Side-chain requirements of a minibinder against a Chloroflexota phosphatase domain

The starting design is a helical minibinder of 94 residues that rests mainly by its third and fourth helices, and the loop between them, against a tyrosine specific protein phosphatases domain-containing protein from Chloroflexota. All structures and binding outcomes described here are computed rather than measured.

Target sequence: MRRLHWDGCLNVRDLGGLGTHDGRATRWGALVRMDNPGHLTDAGVRALLDYGVKTVIDLRYPAEIARYPHLAEALNSERDRVTLHHIPLLDEDNRTEEDILFARSRDEWHAYVLDRRGETIAEVMRAIAHAVPGAVVLHCTAGKDRTGIISALLLDLVGVVRDDIARDYAVSEEWLRPRTQQWLEPLDEAQRAFALSLMRTAPEYVQFALRYVDERYGGTRAYLQSVGLSPNDLNALRQRLIE

Starting binder: SRKDLTIKELKERIKEKLEILKKRYPQTKKIVKIIVKMVDELNKEEDIKFLQDLLAILEFVVKYMDDLDMDPNEVLIQALYQAGKEKTEKFLSR

Backbone model:
Amino acid sequence: MRRLHWDGCLNVRDLGGLGTHDGRATRWGALVRMDNPGHLTDAGVRALLDYGVKTVIDLRYPAEIARYPHLAEALNSERDRVTLHHIPLLDEDNRTEEDILFARSRDEWHAYVLDRRGETIAEVMRAIAHAVPGAVVLHCTAGKDRTGIISALLLDLVGVVRDDIARDYAVSEEWLRPRTQQWLEPLDEAQRAFALSLMRTAPEYVQFALRYVDERYGGTRAYLQSVGLSPNDLNALRQRLIE
Amino acid sequence: SRKDLTIKELKERIKEKLEILKKRYPQTKKIVKIIVKMVDELNKEEDIKFLQDLLAILEFVVKYMDDLDMDPNEVLIQALYQAGKEKTEKFLSR
């Protein structure tokens, strides 16, 4: 993958150039993951458009979007050049106490998303599979966990080596540090310990998620079929991301 | 300072922060109710550290939750565990 310097954002990368088990690589200019484009300056929005982005998939809650609708407004007269999908990965209003209490760790949170948000995952995958030609941006707020699980499934589907998937996931913590480090300066000891624990993107977290998919669902392809993707959907994803 | 607050004052401040979070993130309604119930049961001198740490953490959460790339429900559960793992495990296992 390759870091992109779109002014205002910190966690922007093209997921091209990742090697597959069969000796191929992911395409450049196909899939970009990033933090909230609401941070983009005017120059950053120009860079996004100049890169050939034609589709943006926003995984955030409706409430988060309401507070940071910057990309739609910043696009202004160029809004028709980009298709905006708002597909909240998480349910804001319909959780049981048991579901809430299950998500006690990052690993349990990943298992929860995989077990309970499969229909939404499928919706995201179909939006990517059938996007118009051009780069697809996938984002949440920091571009780390919600974006990370979708990215991990896509890369694993197309056969990217899992150590490289984990290394891509882990980059987020480091690249976001200039923003998150500003939070740490005024914090007392308890606040700092907590903040640091939340900011981690340990490679083990995504490795657990993919192992969970293997053990519970029989692998990423089987998982995506079980949540509603057709063979044609899966083939379209491969054609977008490989070769 | 949080060090100068009584147990009653700590609980009041914690509930104030939870109400702000519940208003901003309606999906947290159930976990907020669970935390309030837990906090209401804490009345001993030995509980002061947990209440102080939880209040400190919730002040951070109120300020930065929009910028955290995390499920608000997970953030609130993690706040409990950070304030006191054993106390949290005991309460949630009931």

Binder Ile57, Phe60, Val61, Val75 and Ala79 gather around target Phe194. In the connecting loop, binder Asp69 hydrogen-bonds to the target backbone around Thr141 and pairs with target Arg146, while binder Asp71 engages target Arg95 and Trp109. Each round mutates the template, meaning the best binder so far.

1. Thr6Ser alters a loop residue with no lasting target contact. Introducing it into the binder keeps the predicted affinity unchanged. Serine is equally remote from the target, which probably explains the indifference, and the template stands.

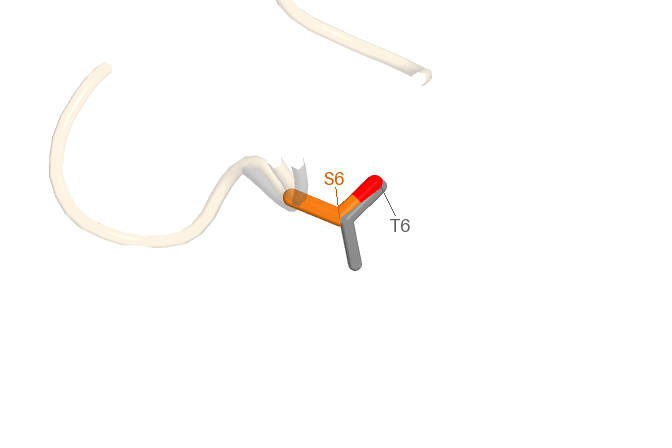
Thr6Ser, with the old side chain gray and the new one orange; target residues, blue elsewhere, are too distant to appear. In every panel, a dashed line is a polar contact in that particular model; the text goes by what most predictions agree on, which may be fewer bonds.

2. Gln82His replaces a helix 4 residue lying against target Ala193 and Phe194. Modelled binding stays about where it was. Histidine keeps Phe194 and trades Ala193 for a hydrogen bond to target Ser197, apparently an even exchange, and is not adopted here.

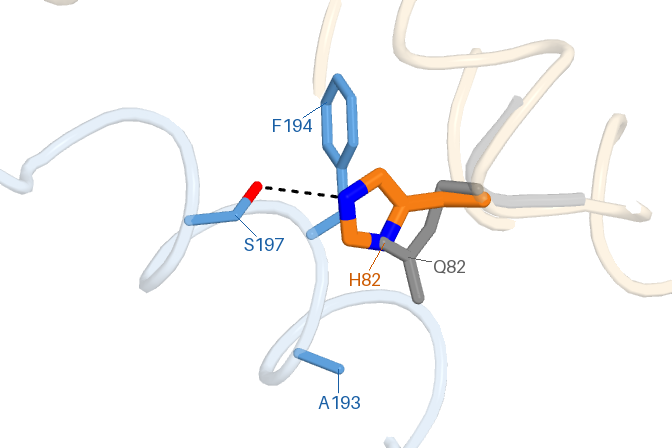
Gln82His beside target Ala193, Phe194 and Ser197.

3. Ile31Ala shortens a helix 2 side chain resting on target Ile100. This form is predicted to perform better than the template, and replaces it. Alanine only grazes Ile100, while binder Lys30 gains target Thr96. The smaller residue may let the helix settle differently, but the contacts offer no clear explanation.

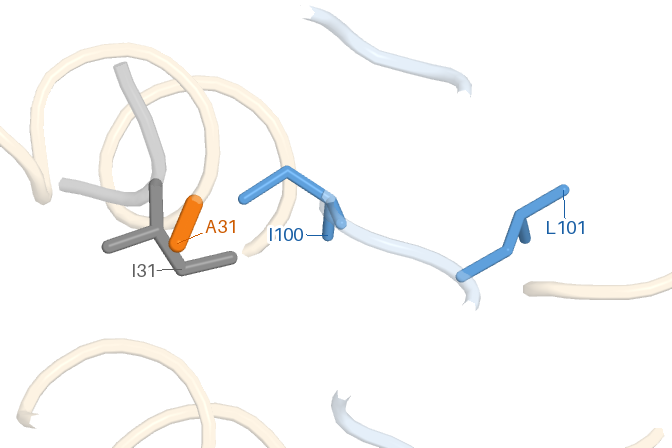
Ile31Ala with target Ile100 and Leu101.

4. Gln27Asp and Glu59Asp arrive together; the glutamine touches target Glu92 and shares a backbone hydrogen bond with it, and the glutamate skims target Gln191. In the model, the pair seems unfavorable to binding and is dropped. Asp27 keeps that bond and gains a salt bridge to target Arg95, but lies against the target's acidic Asp91 and Glu92; Asp59 remains peripheral. Repulsion is plausible, though neither mutation is isolated.

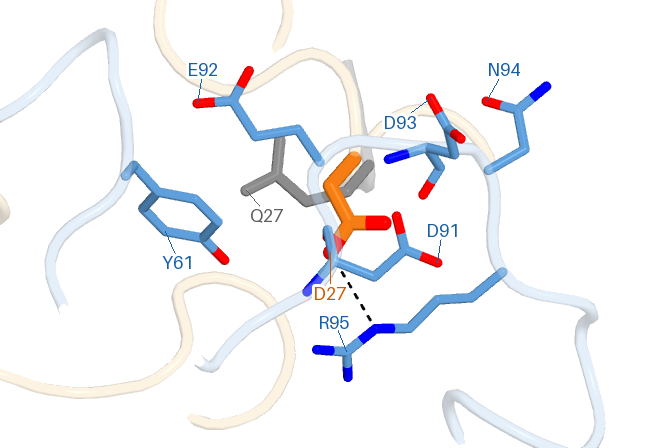
Gln27Asp near target Asp91, Glu92 and Arg95.

5. Ile77Leu reshapes a helix 4 residue contacting target Ile100, Ala103 and Arg104. With it, the binder is predicted to bind less tightly. Leucine keeps Arg104 but exchanges the others for target Leu101, and binder Gln78 loses its hydrogen bond to the Ala103 backbone. Isoleucine's branching probably fits better, and it stays.

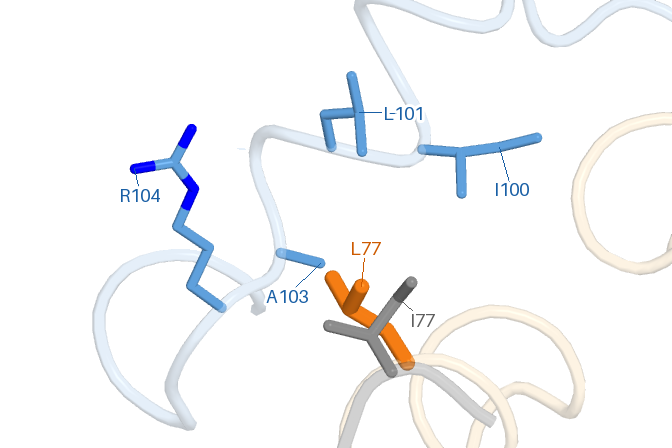
Ile77Leu among target Ile100, Leu101, Ala103 and Arg104.

6. Leu92Phe enlarges a helix 5 residue that scarcely reaches target Arg104. Carrying it, the binder is expected to attach about as firmly. The ring meets target Leu101, but binder Gln78 leaves target Leu198, perhaps cancelling the gain. The template is unchanged.

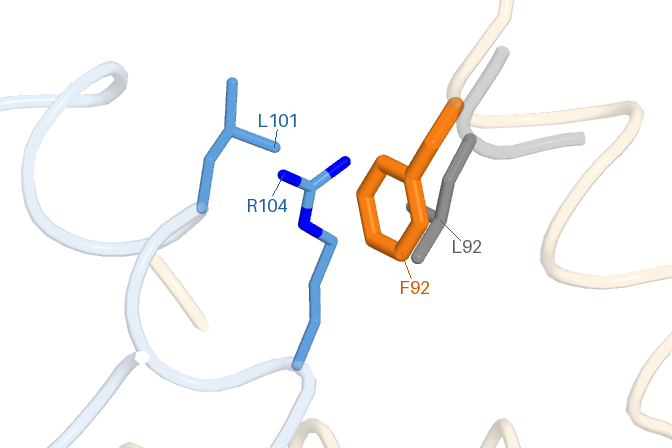
Leu92Phe with target Leu101 and Arg104.

7. Tyr81Lys removes a helix 4 ring lying against target Arg104. Introducing it lowers the predicted affinity sharply, so tyrosine stays. Lysine still touches Arg104 and hydrogen-bonds to its backbone, but likely pays for putting a positive charge where an aromatic face met the arginine. Binder Asp71 also loses its hydrogen bond to target Trp109.

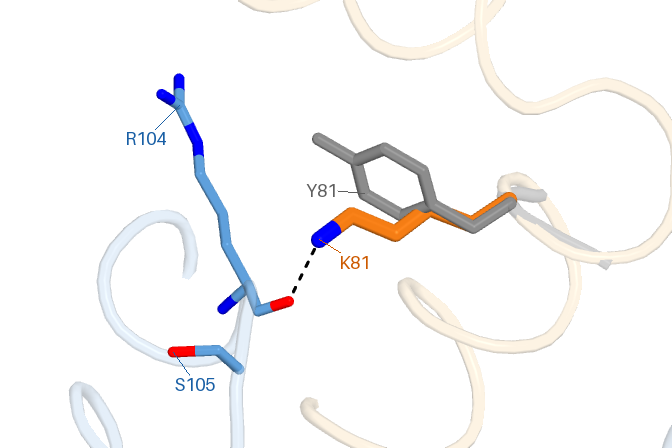
Tyr81Lys beside target Arg104 and Ser105.

8. Lys30Phe replaces a helix 2 residue that runs along target Arg95, Thr96 and Glu97 and hydrogen-bonds to the Arg95 backbone. Computed binding stays roughly level, and lysine is retained. Phenylalanine covers the same residues without the bond, suggesting that packing suffices here.

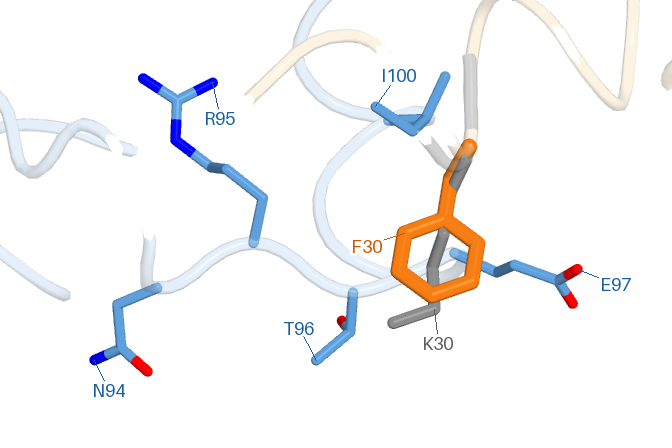
Lys30Phe along target Arg95, Thr96 and Glu97.

9. Arg24Lys and Ala56Val change an arginine touching target Arg67 and an alanine that sits against target Gln191, bonding to it through the binder backbone. Placed in the template, they are predicted to be unfavorable and are discarded. Both new residues nearly lose their partners, and the salt bridge from binder Arg2 to target Asp188 disappears. Valine may be too bulky for this close approach, although the two effects cannot be separated.

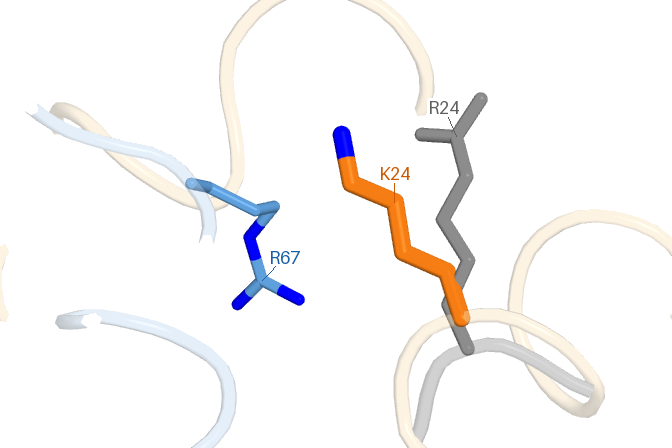
Arg24Lys opposite target Arg67.

10. Ala79Ser adds a hydroxyl to a helix 4 residue seated on target Phe194. With it, the modelled binder appears to bind far less tightly, so alanine stays. Serine hardly meets the ring, probably because a polar group is poorly accommodated in this hydrophobic cluster.

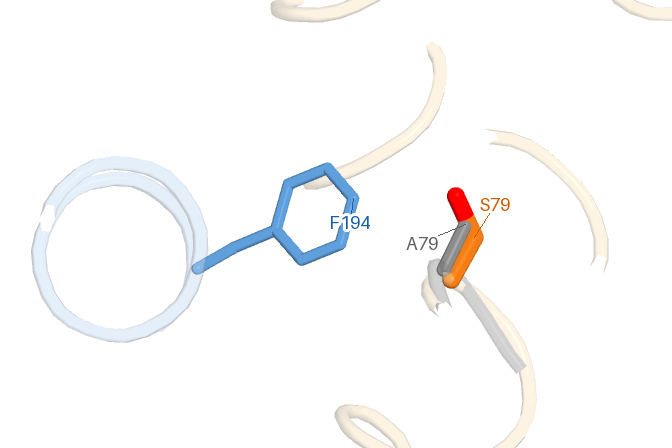
Ala79Ser beside target Phe194.

11. Glu59Gln neutralizes a helix 3 residue at the fringe of target Gln191. Carrying it, the binder is expected to attach with similar firmness. Glutamine is just as marginal, implying that the negative charge is dispensable, and the template stands.

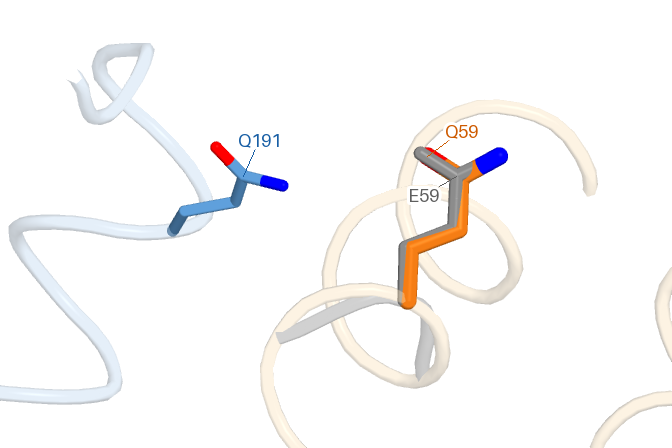
Glu59Gln near target Gln191.

12. Glu59Arg reverses the charge at that same glancing contact with target Gln191. Introducing it lowers the computed affinity, and it is set aside. Arginine gains no partner, and binder Met70 loses target Arg106. A long cation may be unwelcome, but the local contacts do not show why.

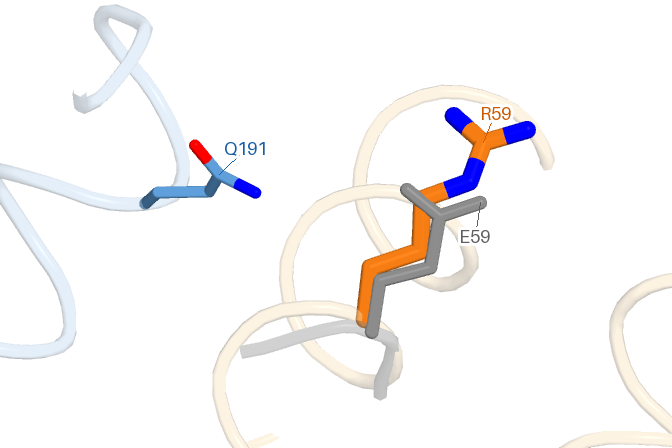
Glu59Arg near target Gln191.

13. Arg24Leu removes a helix 1 positive charge lying against the likewise positive target Arg67. Predicted binding stays about where it was, as does the template. Leucine only brushes Arg67, so relief from repulsion may be offset by lost packing.

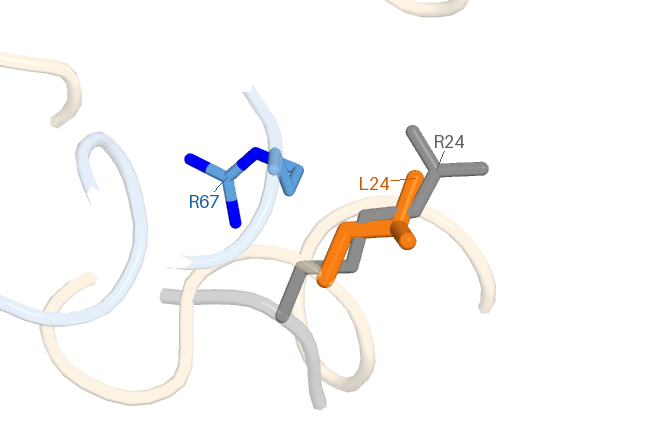
Arg24Leu opposite target Arg67.

14. Glu74Ala and Gln82His both alter helix 4, where the glutamate touches target Ala103 and Trp109 and pairs with target Arg106, and the glutamine meets target Ala193 and Phe194. This form is predicted to outperform the template, and both mutations are carried forward. Ala74 keeps only Trp109, while His82 touches Phe194 and hydrogen-bonds to target Ser197. Since Gln82His alone is neutral in round 2, the gain may come from removing a partly buried carboxylate, or from the combination.

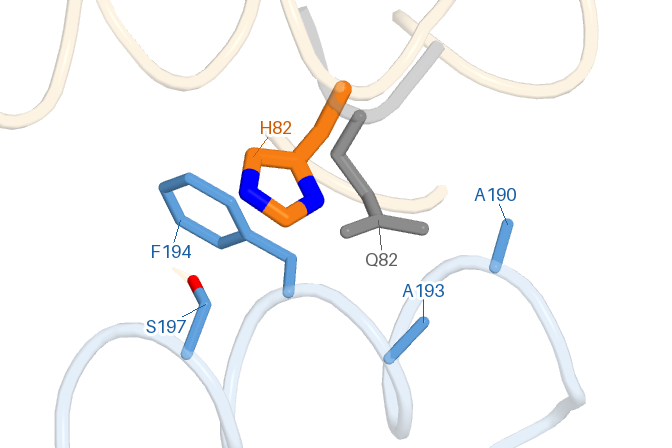
Gln82His with target Ala190, Ala193, Phe194 and Ser197.

15. Phe60Lys replaces a helix 3 ring nestled among target Leu187, Gln191, Phe194 and Ala195. In the model, it seems unfavorable to binding and is not kept. Lysine reaches target Trp183 and the backbone of target Pro186 but abandons Phe194 and Ala195, apparently a poor substitute for broad hydrophobic cover.

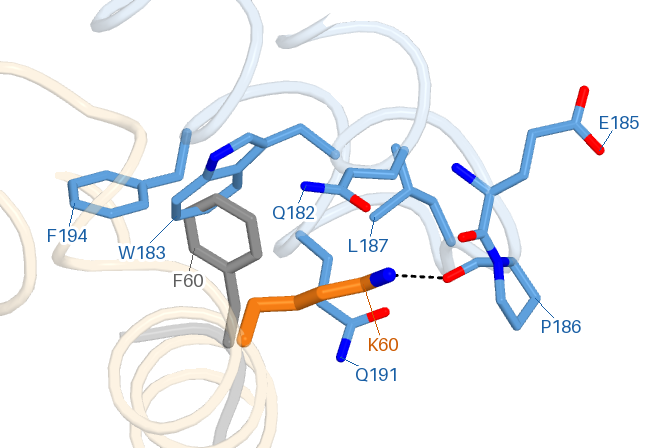
Phe60Lys among target Trp183, Pro186, Leu187, Gln191 and Phe194.

16. Ala31Ile and Met70Leu change an alanine grazing target Ile100 and a loop methionine touching target Leu198. With both, the binder is predicted to bind about as tightly, and the template stands. Ile31 regains Ile100, and Leu70 shifts to target Trp109 and Asp145. Leucine might offset the reversal of round 3, but it is not tested alone.

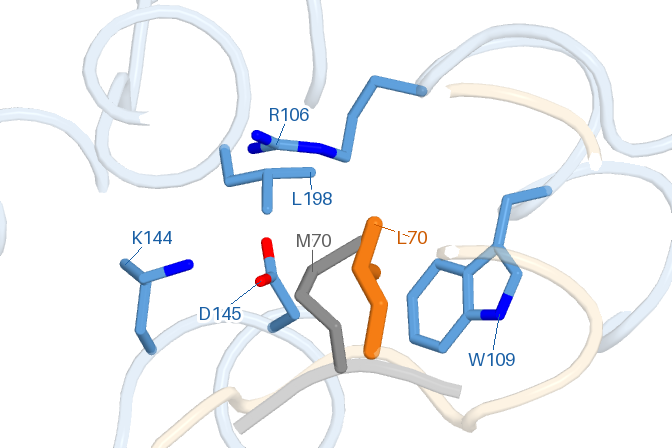
Met70Leu near target Trp109, Asp145 and Leu198.

17. Val61Gly deletes a helix 3 side chain resting on target Phe194. Carrying it, the binder is expected to attach less firmly, so valine stays. Glycine makes no stable target contact, probably leaving a gap in the cluster and loosening the helix.

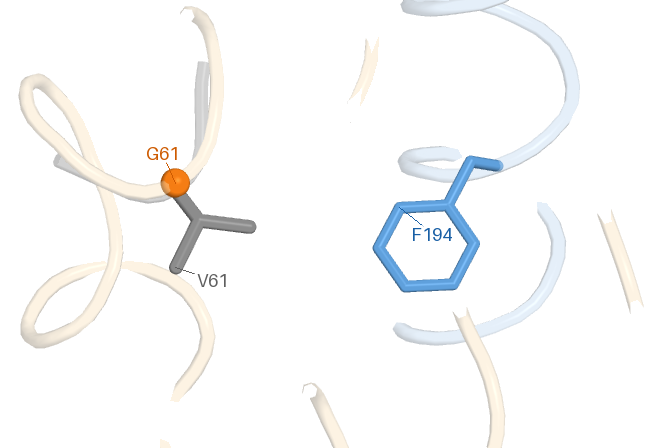
Val61Gly beside target Phe194.

The best design is the round 14 template, carrying Ile31Ala, Glu74Ala and Gln82His. It is predicted to bind far better than the starting design, and its interface is modelled with confidence.

Final binder: SRKDLTIKELKERIKEKLEILKKRYPQTKKAVKIIVKMVDELNKEEDIKFLQDLLAILEFVVKYMDDLDMDPNAVLIQALYHAGKEKTEKFLSR

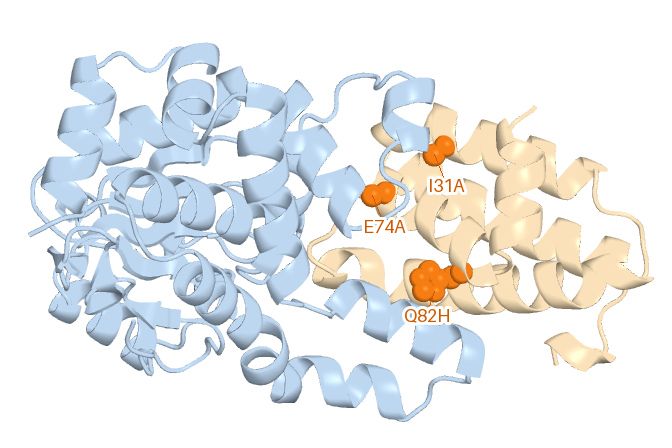
The final complex, with the target pale blue, the binder pale orange and the side chains of Ile31Ala, Glu74Ala and Gln82His as orange spheres.

The predictions favor a binder that encloses target Phe194 in nonpolar side chains: an aromatic ring at position 60, valine at 61 and alanine at 79. Against target Arg104, they favor isoleucine at 77 and tyrosine at 81. Binder Asp69 and Asp71 supply salt bridges to target Arg146 and Arg95, although no mutation tests their importance. Alanine is favored at 31 and, in company with His82, at 74, while binder positions 6, 24, 30 and 92 each tolerate a substitution. The models argue against polar groups or gaps around target Phe194, leucine at 77, and positive charge at 81 or 59; less certainly, they disfavor an acid at 27 and added bulk at 56.